Side-chain substitutions in a minibinder against a baseplate protein

The starting design is a 63-residue helical minibinder that rests on a baseplate protein mainly through its third and fourth helices. Every structure and outcome here reflects how a predictive model sees the interface, and none comes from an experiment.

Target sequence: MAEDHDFLGKGWKYPMTERTKKSEAGGEDSIAQSILIIIGTMKGERVMRPRFGCDIHKIIFELKNKRTYHTAERYVREALEEWEPRIGNIKVKATPDPDQDSRINISIDYTVIDTNTQRNLVYPFYISG

Starting binder sequence: NRNMKAFIKVLEEAIKRGMDIEEVKELFEKYGHADLFYSYETMAKDGISKEKQLEIAKKRLAQ

On the binder's third helix, Asp35 pairs with target Arg51, Tyr38 lies against target Ile37, Ile38 and Phe52, and Ser39 hydrogen-bonds to the backbone of target Trp83. On the fourth, Arg60 bonds to the target backbone at Glu81, Glu84 and Ile87. Each variant is made from, and compared with, the best design so far, initially this one. All substitutions are in the binder.

Variant 1 changes Tyr31 to Glu, Asp35 to Glu and Asp46 to Ala. Predicted affinity decreases sharply, and no reliable pose emerges. Asp46 had bonded to target Ser30 and Arg86, which alanine cannot do, while Glu35 keeps its charge on a longer side chain. Tyr31 had no steady target contact. The cause cannot be assigned to any one substitution.

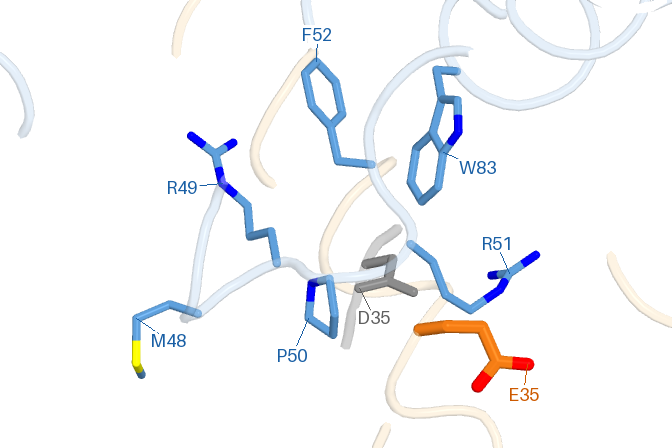
Asp35 to Glu near target Arg49, Arg51 and Trp83, with the old side chain gray, the new one orange and target residues blue. The close-ups each come from a single predicted structure, whose polar contacts are dashed; the discussion ignores those that don't recur across predictions.

Variant 2, with Phe37 to Tyr and Tyr38 to Ala, is a far poorer predicted binder whose placement is uncertain. Phe37 only grazed target Arg49, but Tyr38 covered target Ile37, Ile38 and Phe52. Removing its ring plausibly leaves that hydrophobic patch unfilled.

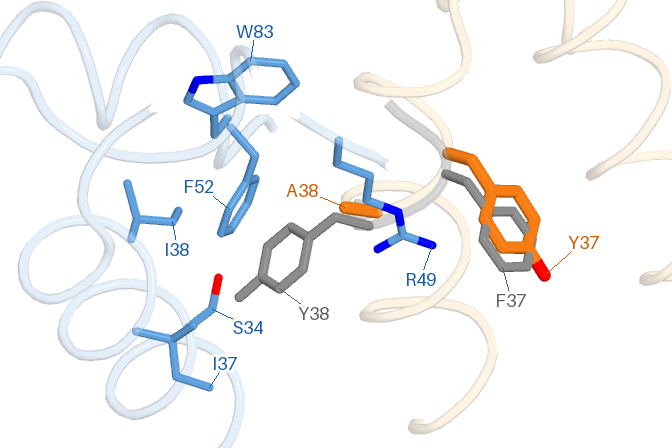
Tyr38 to Ala and Phe37 to Tyr, with target Ile37, Ile38, Arg49 and Phe52.

Variant 3 combines Asp35 to Asn, Lys45 to Glu and Gln63 to His. It underperforms badly in silico and finds no dependable pose. Asparagine resembles aspartate in shape but cannot form its salt bridge with target Arg51. This is a likely cost, since the other replaced residues had little or no target contact.

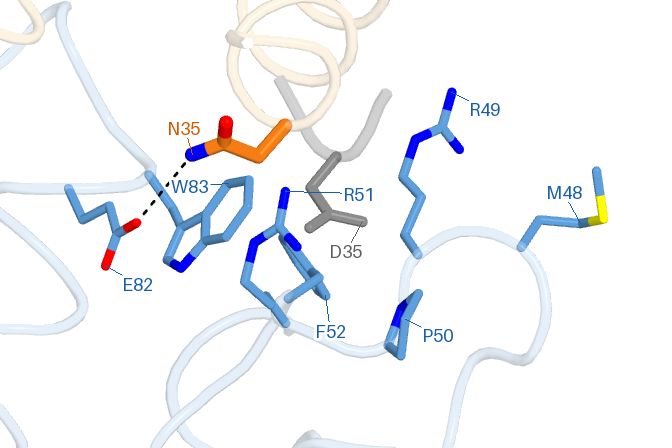
Asp35 to Asn beside target Arg49, Arg51 and Trp83.

Variant 4 changes Asp35 to Glu, Lys45 to Ala and Asp46 to Ala. Predicted affinity increases, making this the best design so far. Glu35 keeps the salt bridge and backbone hydrogen bond to target Arg51, and its longer chain also reaches target Phe52. Ala45 just brushes target Ser23, and Ala46 gives up the bonds to target Ser30 and Arg86. Variant 1 shared Glu35 and Ala46, so its result probably involves Glu31, the retained Lys45, or both.

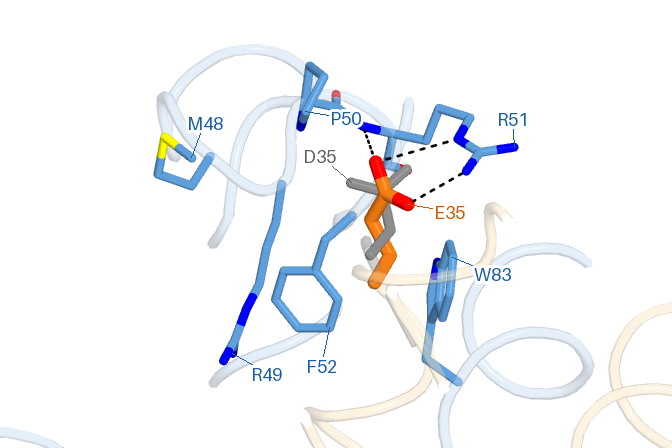
Asp35 to Glu among target Arg49, Arg51, Phe52 and Trp83.

With Phe7 to Tyr, Gly32 to Tyr and Thr42 to Asp, variant 5 is expected to be a much weaker binder, and its pose is unresolved. The backbone of Gly32 bonded to target Arg51 from a loop that may need glycine's flexibility. Phe7 lightly touched target Pro85, and Thr42 lay close to target Ser30, Ser34 and Arg86, where a carboxylate might be partly buried.

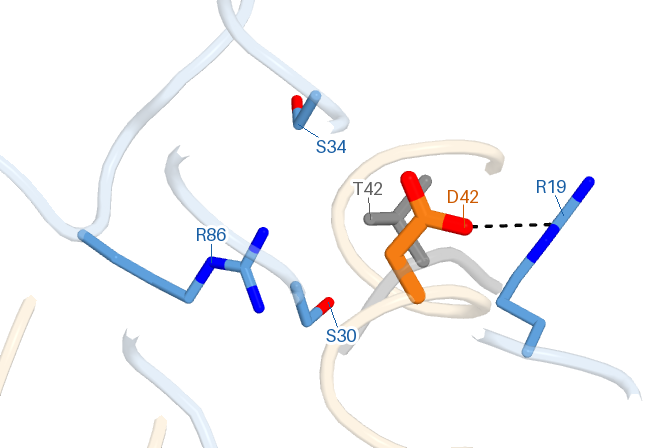
Thr42 to Asp near target Ser30, Ser34 and Arg86.

Variant 6 introduces His33 to Tyr and Ala34 to Pro. Predicted affinity is essentially unchanged, and neither is kept. Both positions skim the target around Met48, Arg49 and Arg51 before and after. Proline is often tolerated at the start of a helix, which is where residue 34 sits.

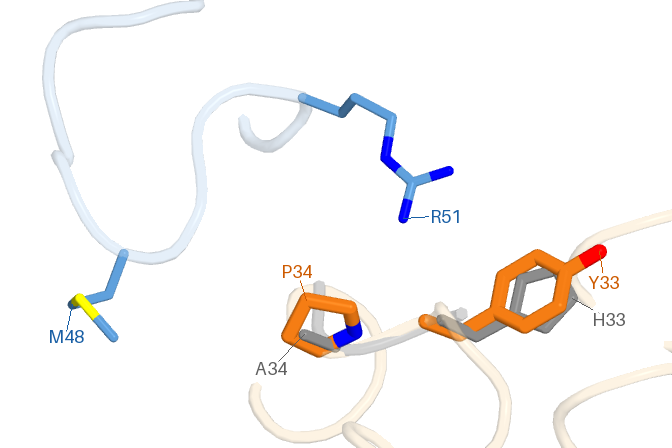
Ala34 to Pro and His33 to Tyr beside target Met48 and Arg51.

Variant 7, carrying Asn1 to Ser and Tyr38 to Phe, outperforms variant 4 in silico and becomes the best design so far. Phe38 loses the hydrogen bond to target Ser34 but packs against that residue and still covers target Ile37, Ile38 and Phe52. A ring without a hydroxyl may better suit this largely nonpolar patch. Ser1 loses only a faint contact with target Glu81, though its effect is not isolated.

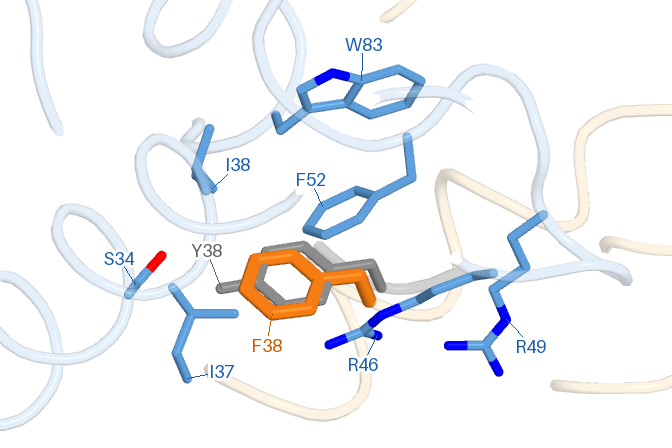
Tyr38 to Phe with target Ser34, Ile37, Ile38 and Phe52.

Variant 8 makes Glu35 to Gln, Ala46 to Ser and Gln63 to Phe. Predicted affinity decreases greatly, with no trustworthy pose. Positions 46 and 63 were only lightly engaged, so suspicion falls on Gln35, which matches glutamate in length but has no charge to offer target Arg51.

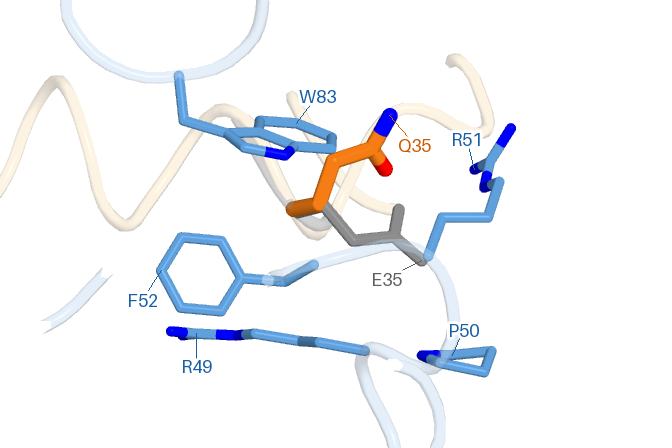
Glu35 to Gln, overlaid on the earlier pose, near target Arg49, Arg51 and Trp83.

In variant 9 the substitutions are Asn3 to Ala, Glu35 to Ser and Phe38 to Met. The result is a much poorer predicted binder that cannot be placed with confidence. Alanine cannot replace the hydrogen bond from Asn3 to the backbone of target Glu82, serine is short and uncharged, and methionine lacks the flat ring that met target Phe52. Any of these could matter.

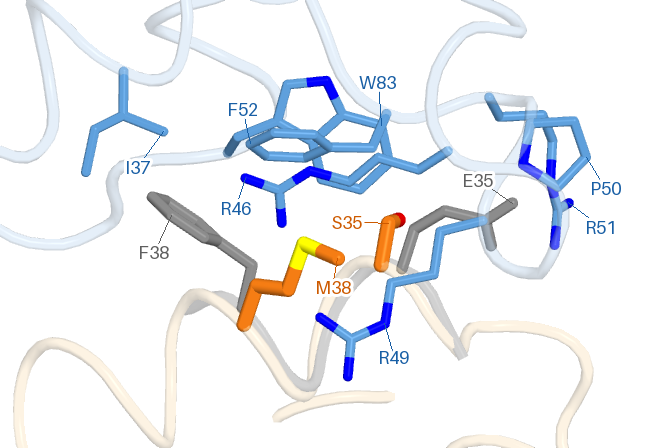
Phe38 to Met and Glu35 to Ser, overlaid on the earlier pose, with target Ile37, Arg51 and Phe52.

Variant 10 changes Arg2 to Glu, Arg60 to Lys and Gln63 to Met. It is expected to be a stronger binder and is carried forward. Lys60 keeps the backbone bonds to target Glu84 and Ile87, trades the one to target Glu81 for a salt bridge with that residue, and adds packing against target Pro85. Met63 settles onto target Gly88, Asn89 and Ile113, which glutamine only grazed. Position 2 remains without steady contact, so the gain probably comes from position 60, 63 or both.

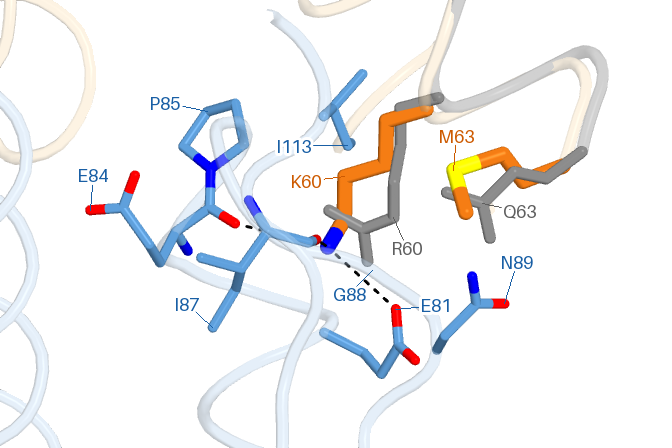
Arg60 to Lys and Gln63 to Met with target Glu81, Pro85, Gly88, Asn89 and Ile113.

Variant 11 brings together Glu35 to His, Ser39 to Arg and Glu41 to Trp. It underperforms by a wide margin in silico, leaving the pose in doubt. Glu41 by now had no steady contact. Histidine removes the negative charge facing target Arg51, and arginine may be too large for the space where Ser39 met target Trp83 and Pro85.

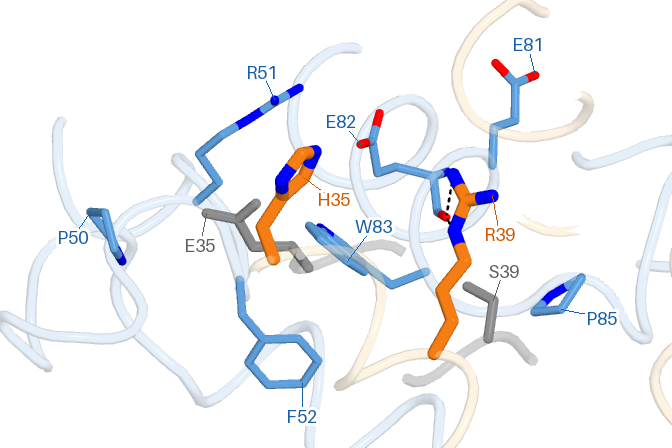
Glu35 to His and Ser39 to Arg near target Arg51, Trp83 and Pro85.

For variant 12, with Asn3 to Gly, Leu36 to Val and Thr42 to Arg, predicted affinity decreases steeply and no clear pose is found. Glycine removes the side chain that engaged target Glu82, and valine may fall short of target Trp83, where Leu36 rested. Arg42 could also bring bulk and like charge near target Arg86.

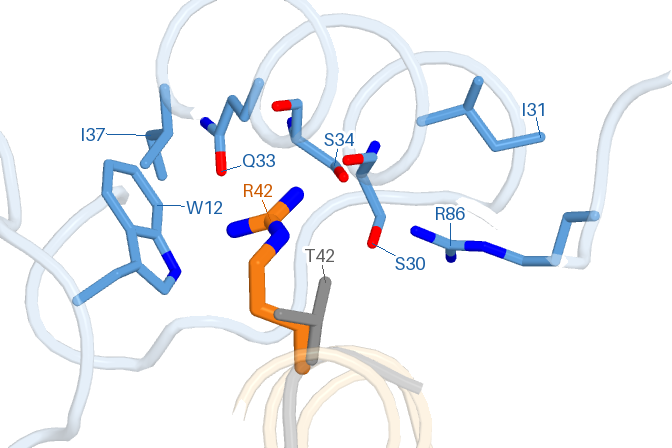
Thr42 to Arg, overlaid on the earlier pose, near target Ser30, Ser34 and Arg86.

Variant 13 changes Lys59 to Glu, Lys60 to Arg and Met63 to Ile. It is a poorer predicted binder and is set aside. Glu59 still rests on target Ile113 but loses the salt bridge to target Asp114. Arg60 regains the backbone bond to target Glu81 in place of the salt bridge, and the shorter, branched Ile63 makes no steady contact. Binder Asn3 also stops packing against target Glu82. These losses may outweigh the easing of a like-charge approach between binder Glu55 and target Asp114.

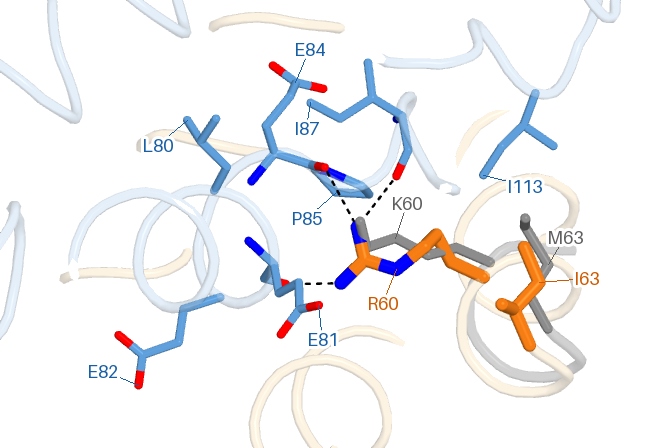
Lys60 to Arg and Met63 to Ile with target Glu81, Glu84, Ile87 and Ile113.

Variant 14 substitutes Lys25 to Leu, Glu35 to Leu and Glu41 to Phe. A far weaker binder is expected, with no settled pose. Replacing Lys25 removes a like charge near target Arg49, which in principle should help, and Glu41 was not engaged. The likelier problem is that Leu35 can form neither a salt bridge nor a side-chain hydrogen bond with target Arg51.

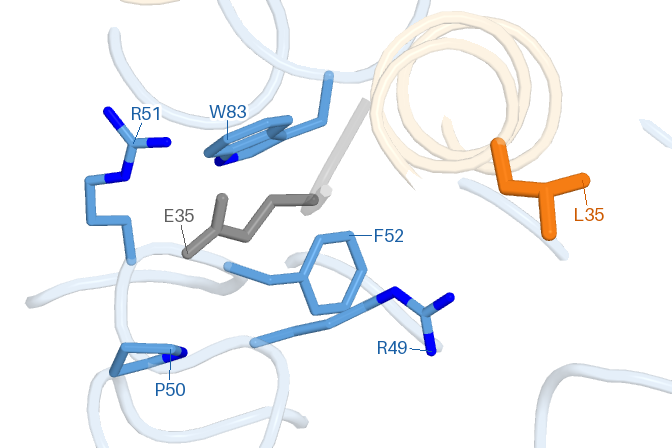
Glu35 to Leu, overlaid on the earlier pose, beside target Arg51, Phe52 and Trp83.

Variant 15, with Glu35 to Asp, Lys52 to Trp and Lys60 to Tyr, underperforms severely in silico and has no convincing pose. Aspartate made the Arg51 salt bridge to the target in the starting design, so the lysine replacements are more suspect. They remove the charges that paired Lys52 with target Asp114 and Lys60 with target Glu81, and add bulky rings.

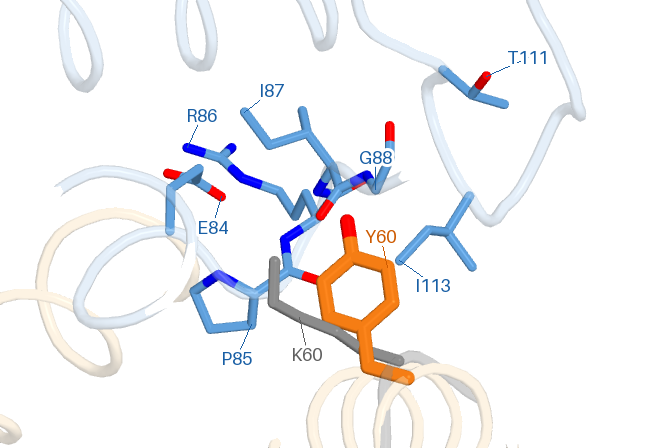
Lys60 to Tyr, overlaid on the earlier pose, near target Glu84, Pro85, Ile87 and Ile113.

Variant 16 pairs Ser39 to Thr with Lys60 to Met. Predicted affinity decreases drastically, and the placement is unreliable. Methionine resembles lysine's stem but lacks the amine that engaged target Glu81 and the backbone of target Glu84 and Ile87. Threonine keeps a hydroxyl, though its extra methyl could crowd target Trp83 or Pro85. The two effects cannot be separated.

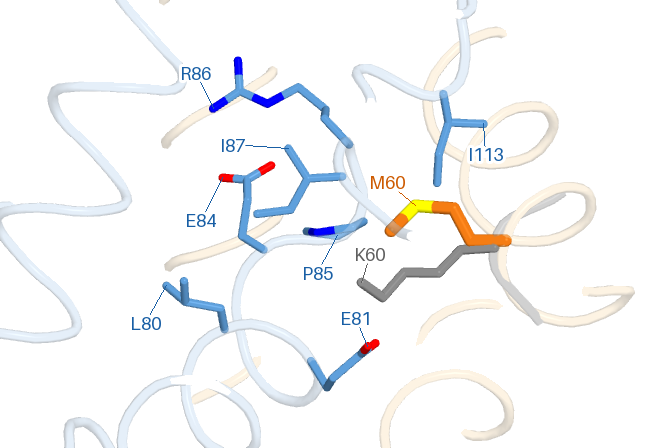
Lys60 to Met, overlaid on the earlier pose, with target Glu81, Glu84, Pro85 and Ile87.

The best design overall is variant 10, a far better predicted binder than the start, with a confidently modelled interface. It carries Ser1, Glu2, Glu35, Phe38, Ala45, Ala46, Lys60 and Met63.

Final binder sequence: SENMKAFIKVLEEAIKRGMDIEEVKELFEKYGHAELFFSYETMAAAGISKEKQLEIAKKKLAM

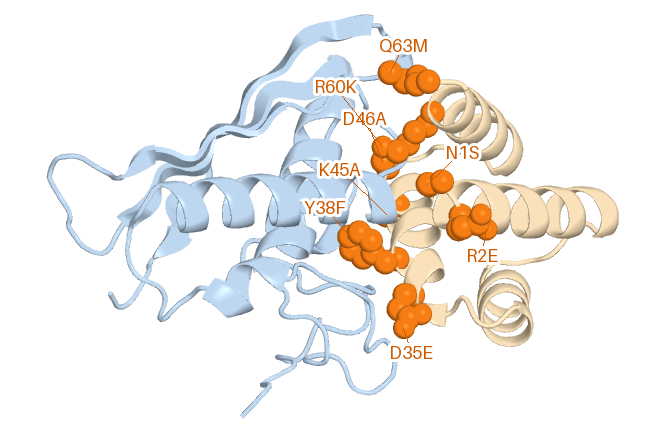
The final complex, with the target pale blue, the binder pale orange and side chains that differ from the start as orange spheres.

For this target, the predictions favor an acid at binder position 35 facing target Arg51, with glutamate also reaching target Phe52. They favor an aromatic ring at 38, preferably phenylalanine, over target Ile37, Ile38 and Phe52. Position 60 appears to need a positive hydrogen-bond donor for the target's Glu81 to Ile87 segment, and the best design uses lysine there, with Met63 against target Gly88, Asn89 and Ile113. Supporting contacts come from binder Asn3 at target Glu82, Gly32 at target Arg51, Leu36 and Ser39 at target Trp83, Met4, Met43 and Ile56 around target Pro85, and Lys52 and Lys59 at target Asp114.

The predictions disfavor uncharged residues at 35 or 60, loss of the ring at 38, larger side chains at 39 and charged ones at 42. Because every variant changes several residues together, these preferences are inferred from combinations and are not established for any single substitution.